User: The target is the lipopolysaccharide export system protein LptA from Pseudomonadota: MKLSKFIGLGLLLSVRLAFGLETDSEQPVYIDSDTAVYDENTQVSTYIGNVIATQGSIKIDADKLVVYLKDGDIIKLVATGKPSKFEQLPAVGKEKMYGEGLINEFYPDKNLLIFMQNASVWQGDAKQSSDHIEYDTKNSLLKAGQGQTDGKRVHSVIKPKAKPAQ

The starting minibinder is: QKEIRSRAYISKGVNVLITLNRKKNTLTISVNGEVFEFPADGKEEAFDDQPFDSKEEALAFVKSLQ

The two are predicted to dock like this:
């Protein structure tokens, strides 16, 4: 059929790609994987194998990604891997933020990202590692918390050491 | 370059899932759970640059490929 060539012409002023950092949550989510299934009754989709998900400047690499929908909107994503990896440009002019953990949870409606189990988050020269790290994507606030129930942990704020290795 | 690949697009109430199985020569497209099957003849490329503003628009597009 020839009608399949409809133009999906968004308004031509499409300058939002690099600028969508504060509006990442408003961008489409694209997911590539080896296999996937969507259960419309629960609105849960599961993606397995070499998973790459993007939303604006956000990128997630995982072995498995579970996406929870409510009324068609994403309310939670759970990424697992060895480790699962995350990156985002939090605002124009800021350095990229990177994170990893064996289990990572993202709550778009709360602007909250949680990295768990051997978790690390870094931006520029600052890096923190813990069993549990929370990142507030709205305020760009990093809280290295107590993982598990042990509370004793490791939360180190490392002062910048400008070492341009590459 | 796998024989099976899945791709999803999720935005504003639209959930399109595309699964290509080259071993079985099938292309499965789901729009919010409604499933459509096609031979694996390249139709999946029509989704690479097609944002959808609604479920109805996505359904109409997939049905036009039949």
């Amino acid at each position: 059929m020839k009608l399949s060539k409809f133009i999906g012409l968004g308004l031509l002023l499409s300058v939002r790609l690099a600028f969508g950092l504060e509006t990442d949550s408003e961008q489409p989510v694209y997911i590539d994987s080896d296999t996937a299934v969507y259960d419309e009754n629960t609105q849960v989709s599961t993606y397995i194998g070499n998973v790459i998900a993007t939303q604006g400047s956000i990128k997630i690499d995982a072995d498995k990604l579970v996406v929870y929908l409510k009324d068609g909107d994403i309310i939670k994503l759970v990424a697992t891997g060895k480790p699962s990896k995350f990156e985002q440009l939090p605002a124009v002019g800021k350095e990229k933020m990177y994170g990893e953990g064996l289990i990572n949870e993202f709550y778009p409606d709360k602007n909250l990202l949680i990295f768990m189990q051997n978790a690390s988050v870094w931006q520029g020269d600052a890096k923190q590692s813990s069993d549990h790290i929370e990142y507030d994507t709205k305020n760009s606030l990093l809280k290295a918390g107590q993982g598990q129930t042990d509370g004793k942990r490791v939360h180190s704020v490392i002062k910048p050491k400008a070492k341009p290795a590459q | 370059q796998k024989e099976i690949r899945s791709r999803a697009y999720i935005s504003k109430g639209v959930n399109v899932l595309i699964t290509l199985n080259r071993k079985k020569n099938t292309l499965t497209i789901s729009v919010n759970g409604e499933v459509f099957e096609f031979p694996a003849d390249g139709k999946e490329e029509a989704f690479d640059d097609q944002p959808f503003d609604s479920k109805e628009e996505a359904l109409a597009f997939v049905k036009s490929l039949q």

Reply: All structures and binding effects here come from computation rather than measurement.

User: Taking the starting design as the baseline, is I4→V with A8→E an upgrade?

Reply: No, it's a large predicted downgrade. In the binder's first strand, V4 only grazes target D34, while E8 keeps alanine's backbone hydrogen bond to target I31 and adds a hydrogen bond to target Y47. The pose shifts, and binder L17 loses target A36 and V37. Glutamate may be too large and polar for this spot, though neither replacement is isolated.

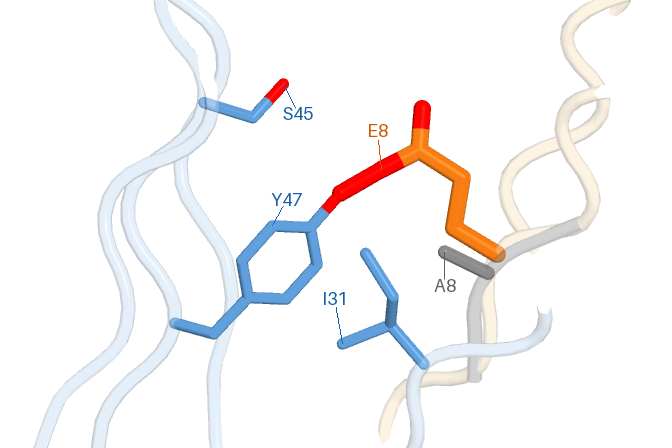
A8→E beside target I31, S45 and Y47, with the old side chain gray, the new one orange and target residues blue. Throughout, dashed lines are the polar contacts of just the one model drawn; the text goes by what most predictions agree on, which may be fewer bonds.

User: Is the design with S6→Y and A8→V a stronger binder than the baseline?

Reply: No, it's predicted to be much weaker. Both first-strand positions keep their backbone pairing, but Y6 loses serine's hydrogen bond to the target A36 backbone while gaining contact with target D34. The binder shifts, again detaching its L17. Extra bulk at either position may prevent close seating.

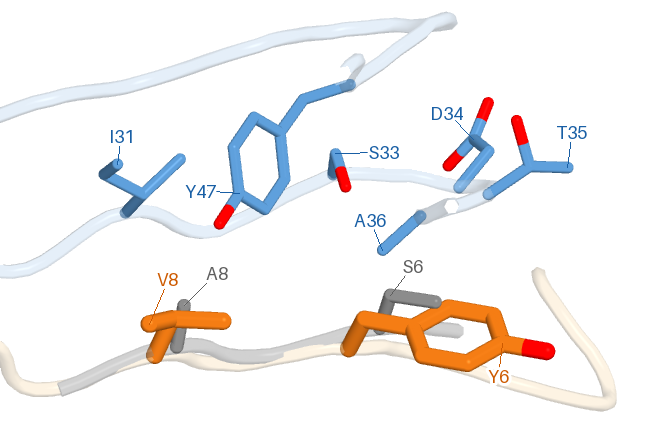
S6→Y and A8→V with target I31, S33 to A36 and Y47.

User: What would you expect I10→F to do to binding strength?

Reply: Probably weaken it. Binder I10, in the first strand, pairs with the target V29 backbone and rests against target I74. Phenylalanine also presses against target V29, I31 and L69, but the pose moves and binder L17 loses target V37. The ring seems to fit this hydrophobic patch only by displacing the binder.

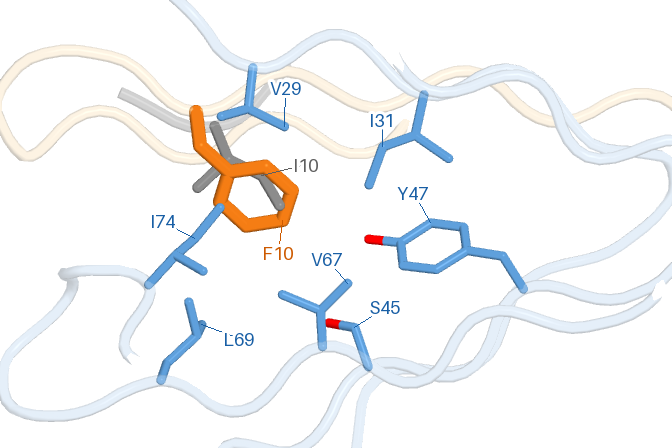
I10→F among target V29, I31, L69 and I74.

User: Evaluate the effect of Y9→H with I10→W on affinity.

Reply: Predicted affinity decreases sharply. In the baseline, binder Y9 lies against target P28 and Y30, and binder I10 against target I74. This design cannot be placed reliably, so its contacts are unknown. Tryptophan may be oversized, or histidine may cover the proline and tyrosine poorly.

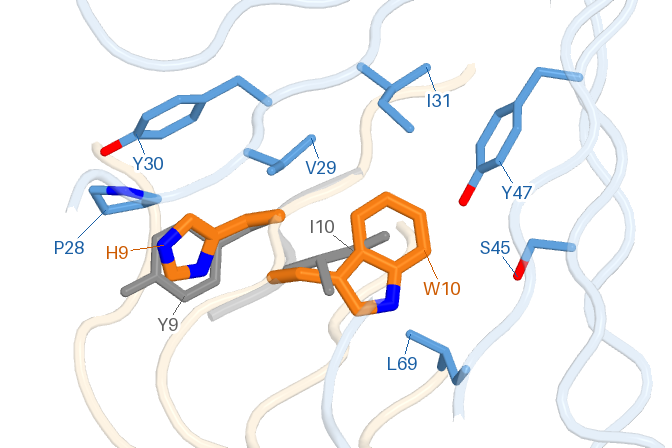
Y9→H and I10→W with target P28, V29, Y30 and I31.

User: Does K12→Y impair binding?

Reply: Yes, predicted binding is impaired. The binder's loop lysine brushes target D73, whereas tyrosine leans on target E26. Losing a positive charge near these acidic residues may cost more than the new contact provides.

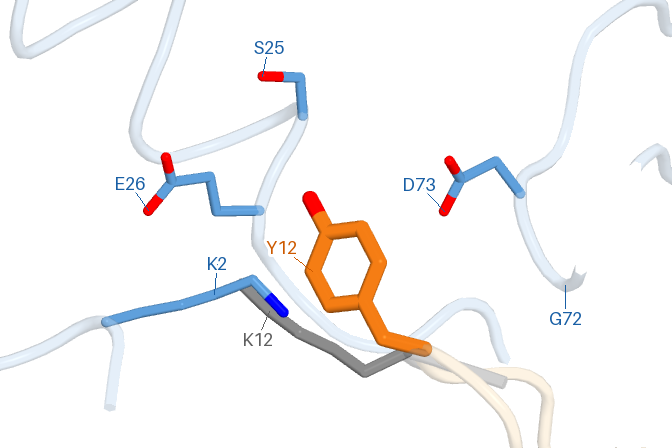
K12→Y near target E26, G72 and D73.

User: Is I10→V an upgrade over the baseline?

Reply: No, it's a computed downgrade. Valine keeps the backbone bond to target V29 and the contact with target I74. Being a carbon smaller, it probably fills the hydrophobic patch less well. Since phenylalanine also falls short, the size preference looks narrow.

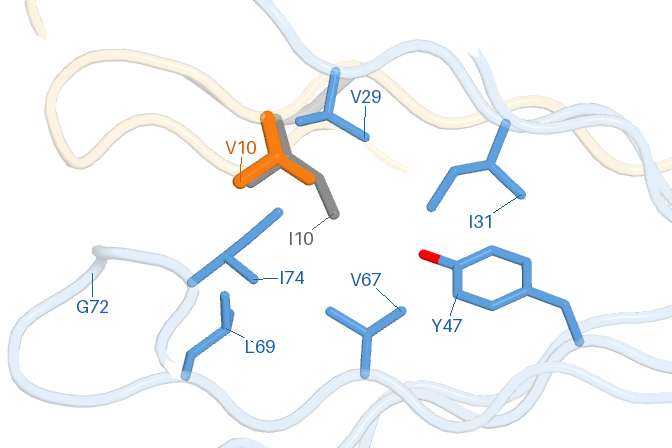
I10→V among target V29, I31, L69 and I74.

User: Does L17→M with N32→R make a stronger binder?

Reply: No, a weaker one in the prediction. In the binder's second strand, M17 keeps leucine's contacts with target A36 and V37 and adds target Y38 and Y47. Binder loop residue 32 moves from the fringe of target Y38 and E40 onto target G72, and binder R5 gains a salt bridge to target D32. These added contacts don't explain the loss.

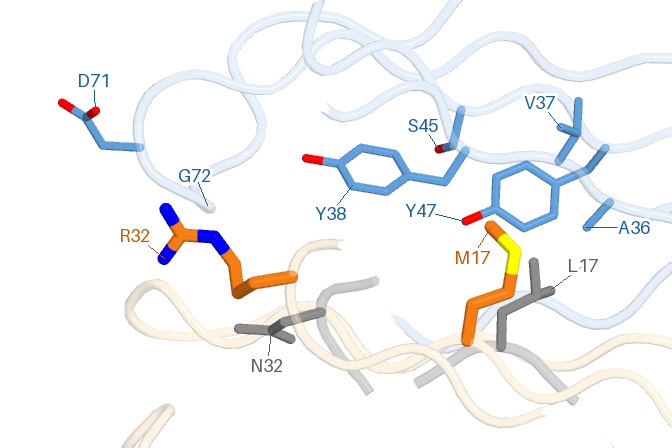
L17→M and N32→R with target A36, V37, Y38, Y47 and G72.

User: What would you expect from S6→M?

Reply: Probably much weaker binding. Methionine keeps the backbone pairing with target S33 and lies along target D34, T35 and A36. Like tyrosine, though, it loses the hydrogen bond to the target A36 backbone, and binder L17 slips off target V37. Serine's small, hydrogen-bonding side chain appears more valuable here than extra surface.

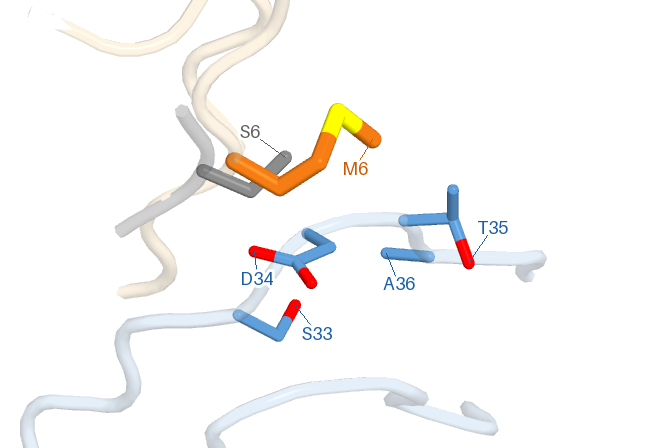
S6→M alongside target S33, D34, T35 and A36.

User: Evaluate the effect of N32→K on affinity.

Reply: Modelled affinity decreases greatly. The binder's loop asparagine lightly contacts target Y38 and E40, while lysine only skims E40. Binder P51 also gains contact with target Y30. Such small changes leave the large drop unexplained.

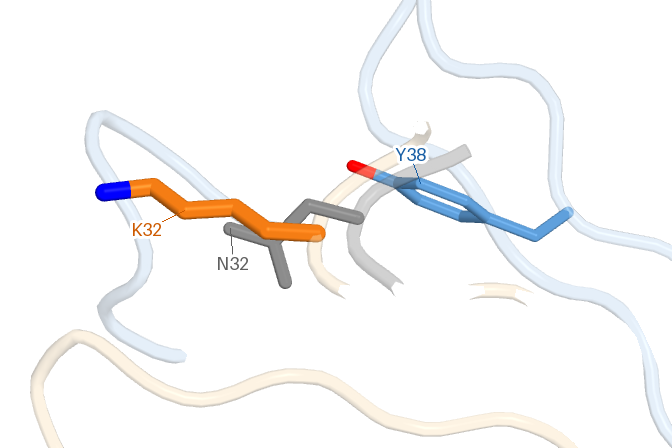
N32→K near target Y38.

User: Does G33→Y impair binding?

Reply: No, predicted binding is about the same. The binder's loop glycine scarcely reaches target Y38 and E40; tyrosine rests against both and hydrogen-bonds to target Y38 and Q43. Meanwhile, binder S6 and L17 lose their packing against target A36 and V37, respectively. Gains and losses may cancel, and the replacement isn't kept.

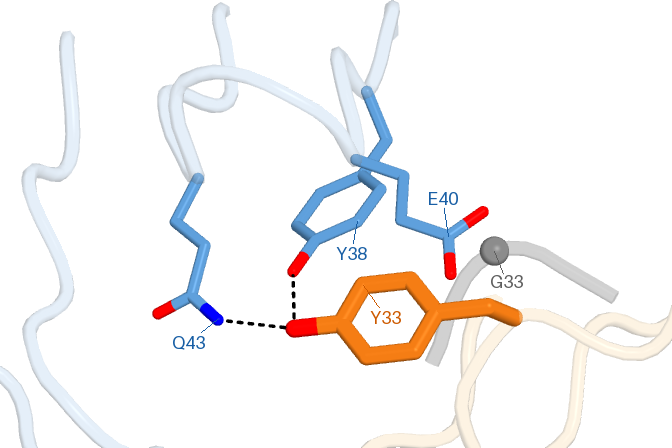
G33→Y with target Y38, E40 and Q43.

User: Is G33→K an upgrade?

Reply: No, it's a predicted downgrade. Lysine loses glycine's faint contact with target Y38 and forms no salt bridge to target E40. The pose shifts and binder L17 leaves target V37, apparently without the compensation that tyrosine offers.

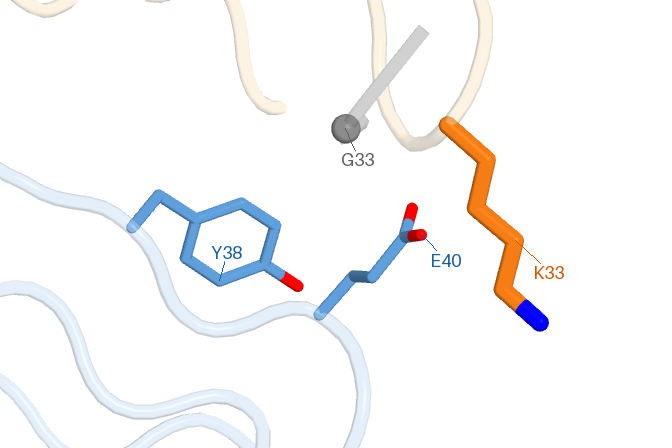
G33→K near target Y38 and E40.

User: Is the design with L17→A and N32→G stronger than the baseline?

Reply: No, it's computed to be far weaker. Neither new residue holds a consistent contact with the target. Alanine is probably too short to reach target A36 and V37 as leucine does, and glycine may loosen the binder's loop. Their separate costs are unknown.

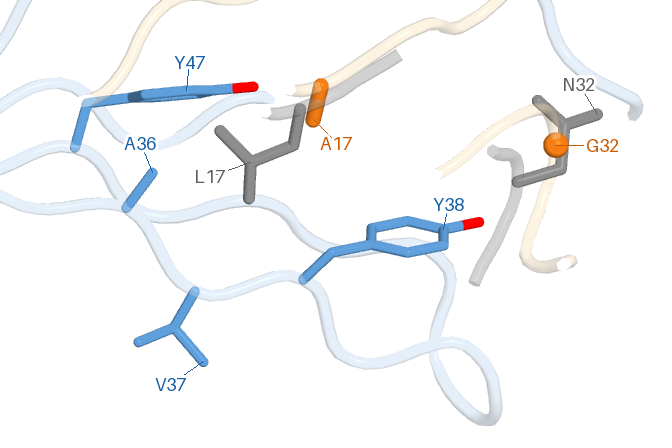
L17→A and N32→G with target A36, V37, Y38 and Y47.

User: What would you expect I4→K with N21→D to do to binding?

Reply: Probably strengthen it, and this design becomes the baseline. Like isoleucine, binder K4 only brushes target D34 and T35, but its charge may complement the aspartate. Binder position 21, in the second strand, has no lasting target contact before or after. The salt bridge to target D32 passes from binder R7 to R5. This design alone cannot apportion the credit.

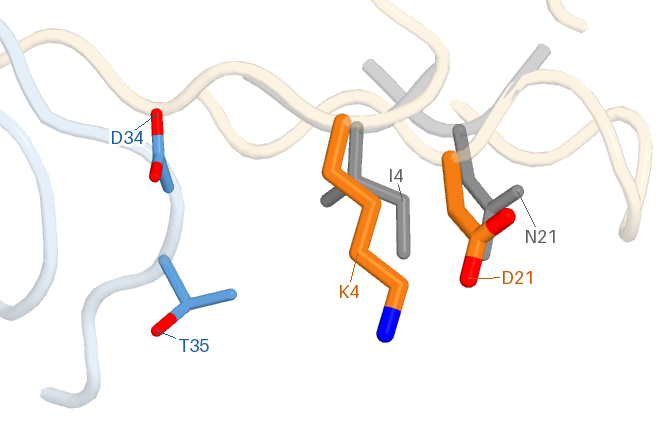
I4→K and N21→D, with target D34 and T35.

User: Evaluate the effect of K4→R on affinity.

Reply: There's no discernible effect on predicted affinity, so lysine stays. Arginine settles more closely against target T35 and preserves the positive charge, suggesting that charge matters more here than exact shape.

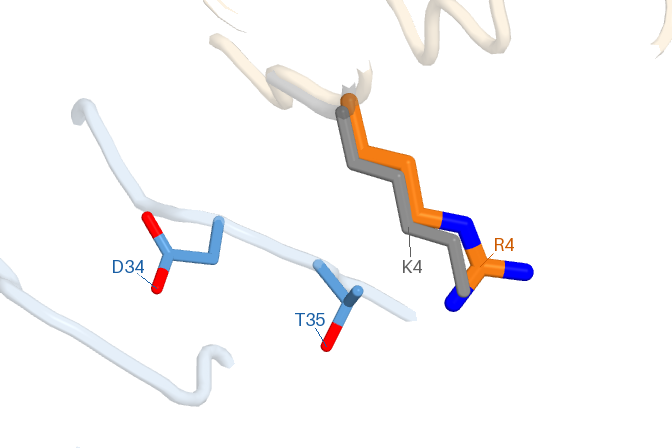
K4→R beside target D34 and T35.

User: Does R7→L with S11→E impair binding?

Reply: Yes, modelled binding is severely impaired. In the first strand, leucine lies against target D32, which arginine only skims in this baseline. Glutamate loosens serine's contact with target P28 and grazes target G72, and the pose shifts. Both replacements make the binder more negative, which may suit this acidic site poorly.

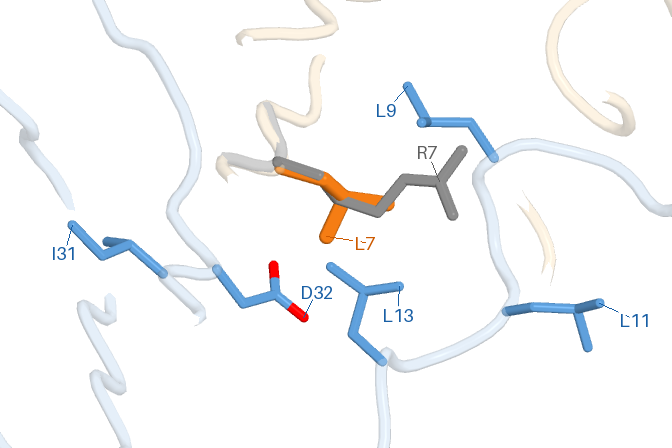
R7→L near target I31 and D32, with the old binder laid onto the new pose.

User: Is K4→N an upgrade over the baseline?

Reply: No, it's an expected downgrade. Asparagine makes the same light contacts with target D34 and T35, and binder R7 regains its salt bridge to target D32. Since arginine can stand in for lysine and neutral asparagine cannot, the missing charge is the likely cause.

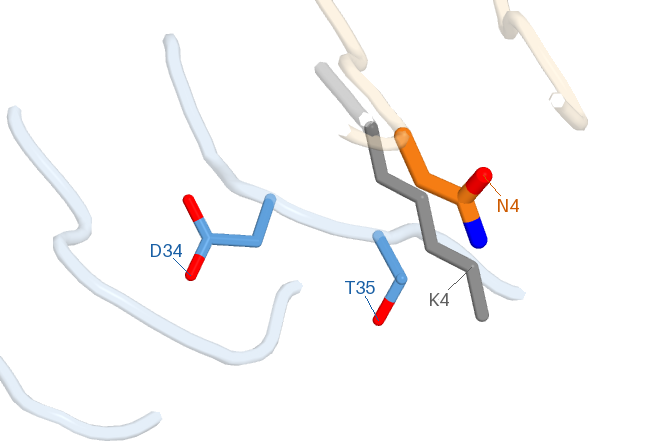
K4→N beside target D34 and T35.

User: Is the S11→G design a stronger binder?

Reply: No, it's predicted to be weaker. Serine sits against target P28, which glycine hardly reaches, and glycine's flexibility may also destabilize the first strand. A restored salt bridge between binder R7 and target D32 doesn't make up the difference.

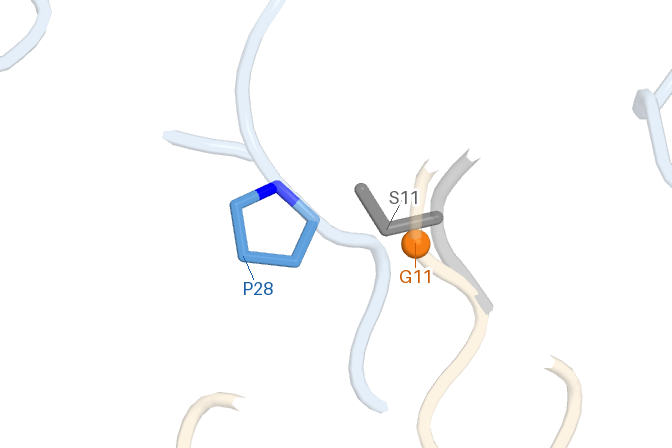
S11→G next to target P28.

User: What, if anything, would you expect N15→F to do to binding?

Reply: Probably strengthen it, so it joins the baseline. In the second strand, asparagine meets target L69; phenylalanine keeps that contact and adds target Y38. Binder I10 now reaches target L69, and binder L17 reaches target Y47. An aromatic ring plausibly suits this hydrophobic surface better than an amide and helps its neighbours settle.

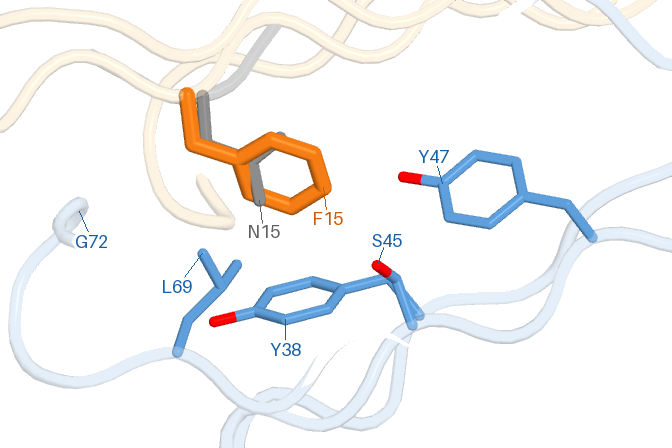
N15→F among target Y38, Y47 and L69.

User: Evaluate the effect of K4→I with S11→A on affinity.

Reply: Computed affinity decreases. Binder K4 rests on target T35 in this baseline, whereas isoleucine only grazes it. Alanine preserves serine's contact with target P28. Binder G13 gains a backbone bond to target G72, but binder R5 loses its salt bridge to target D32 and binder L17 loses target Y47. Removing the charge is a plausible cause, though alanine may contribute.

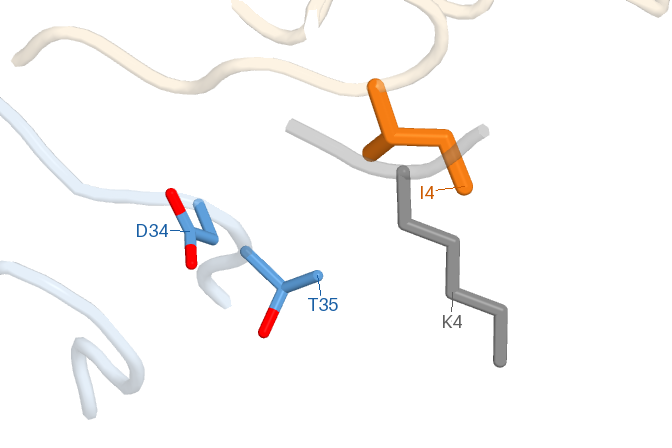
K4→I beside target D34 and T35.

User: Which design is best overall?

Reply: The one carrying I4→K, N15→F and N21→D. It is predicted to bind far better than the starting design, with a confidently modelled interface. Its sequence is: QKEKRSRAYISKGVFVLITLDRKKNTLTISVNGEVFEFPADGKEEAFDDQPFDSKEEALAFVKSLQ

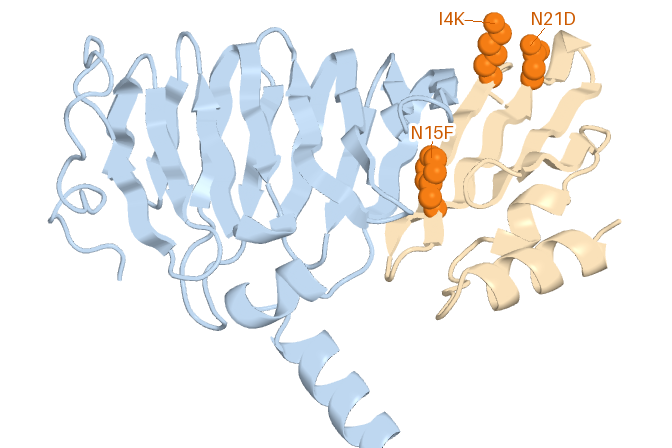
The whole final complex, with the target pale blue, the binder pale orange and the side chains that differ from the start as orange spheres.

User: What does this target want from a binder?

Reply: The predictions favor a strand whose positions 5, 6, 8 and 10 pair with the backbone of target D34, S33, I31 and V29. Along it, they favor serine at 6 for its bond to target A36, isoleucine at 10 against target L69 and I74, and serine over glycine at 11. Binder A8 and Y9 also seem worth keeping, though they change only alongside other replacements.

From the second strand, they favor hydrophobic cover: phenylalanine at 15 on target Y38 and L69, and probably leucine at 17 on target Y47. Positive charge appears useful at binder position 4, near target D34, and perhaps at 12, while binder K2 and R5 form salt bridges to target D34 and D32.

They argue against lysine at binder positions 32 and 33, bulk at 6, and a larger or smaller side chain at 10. Extra contacts that displace the binder or cost serine's hydrogen bond come with weaker predicted binding.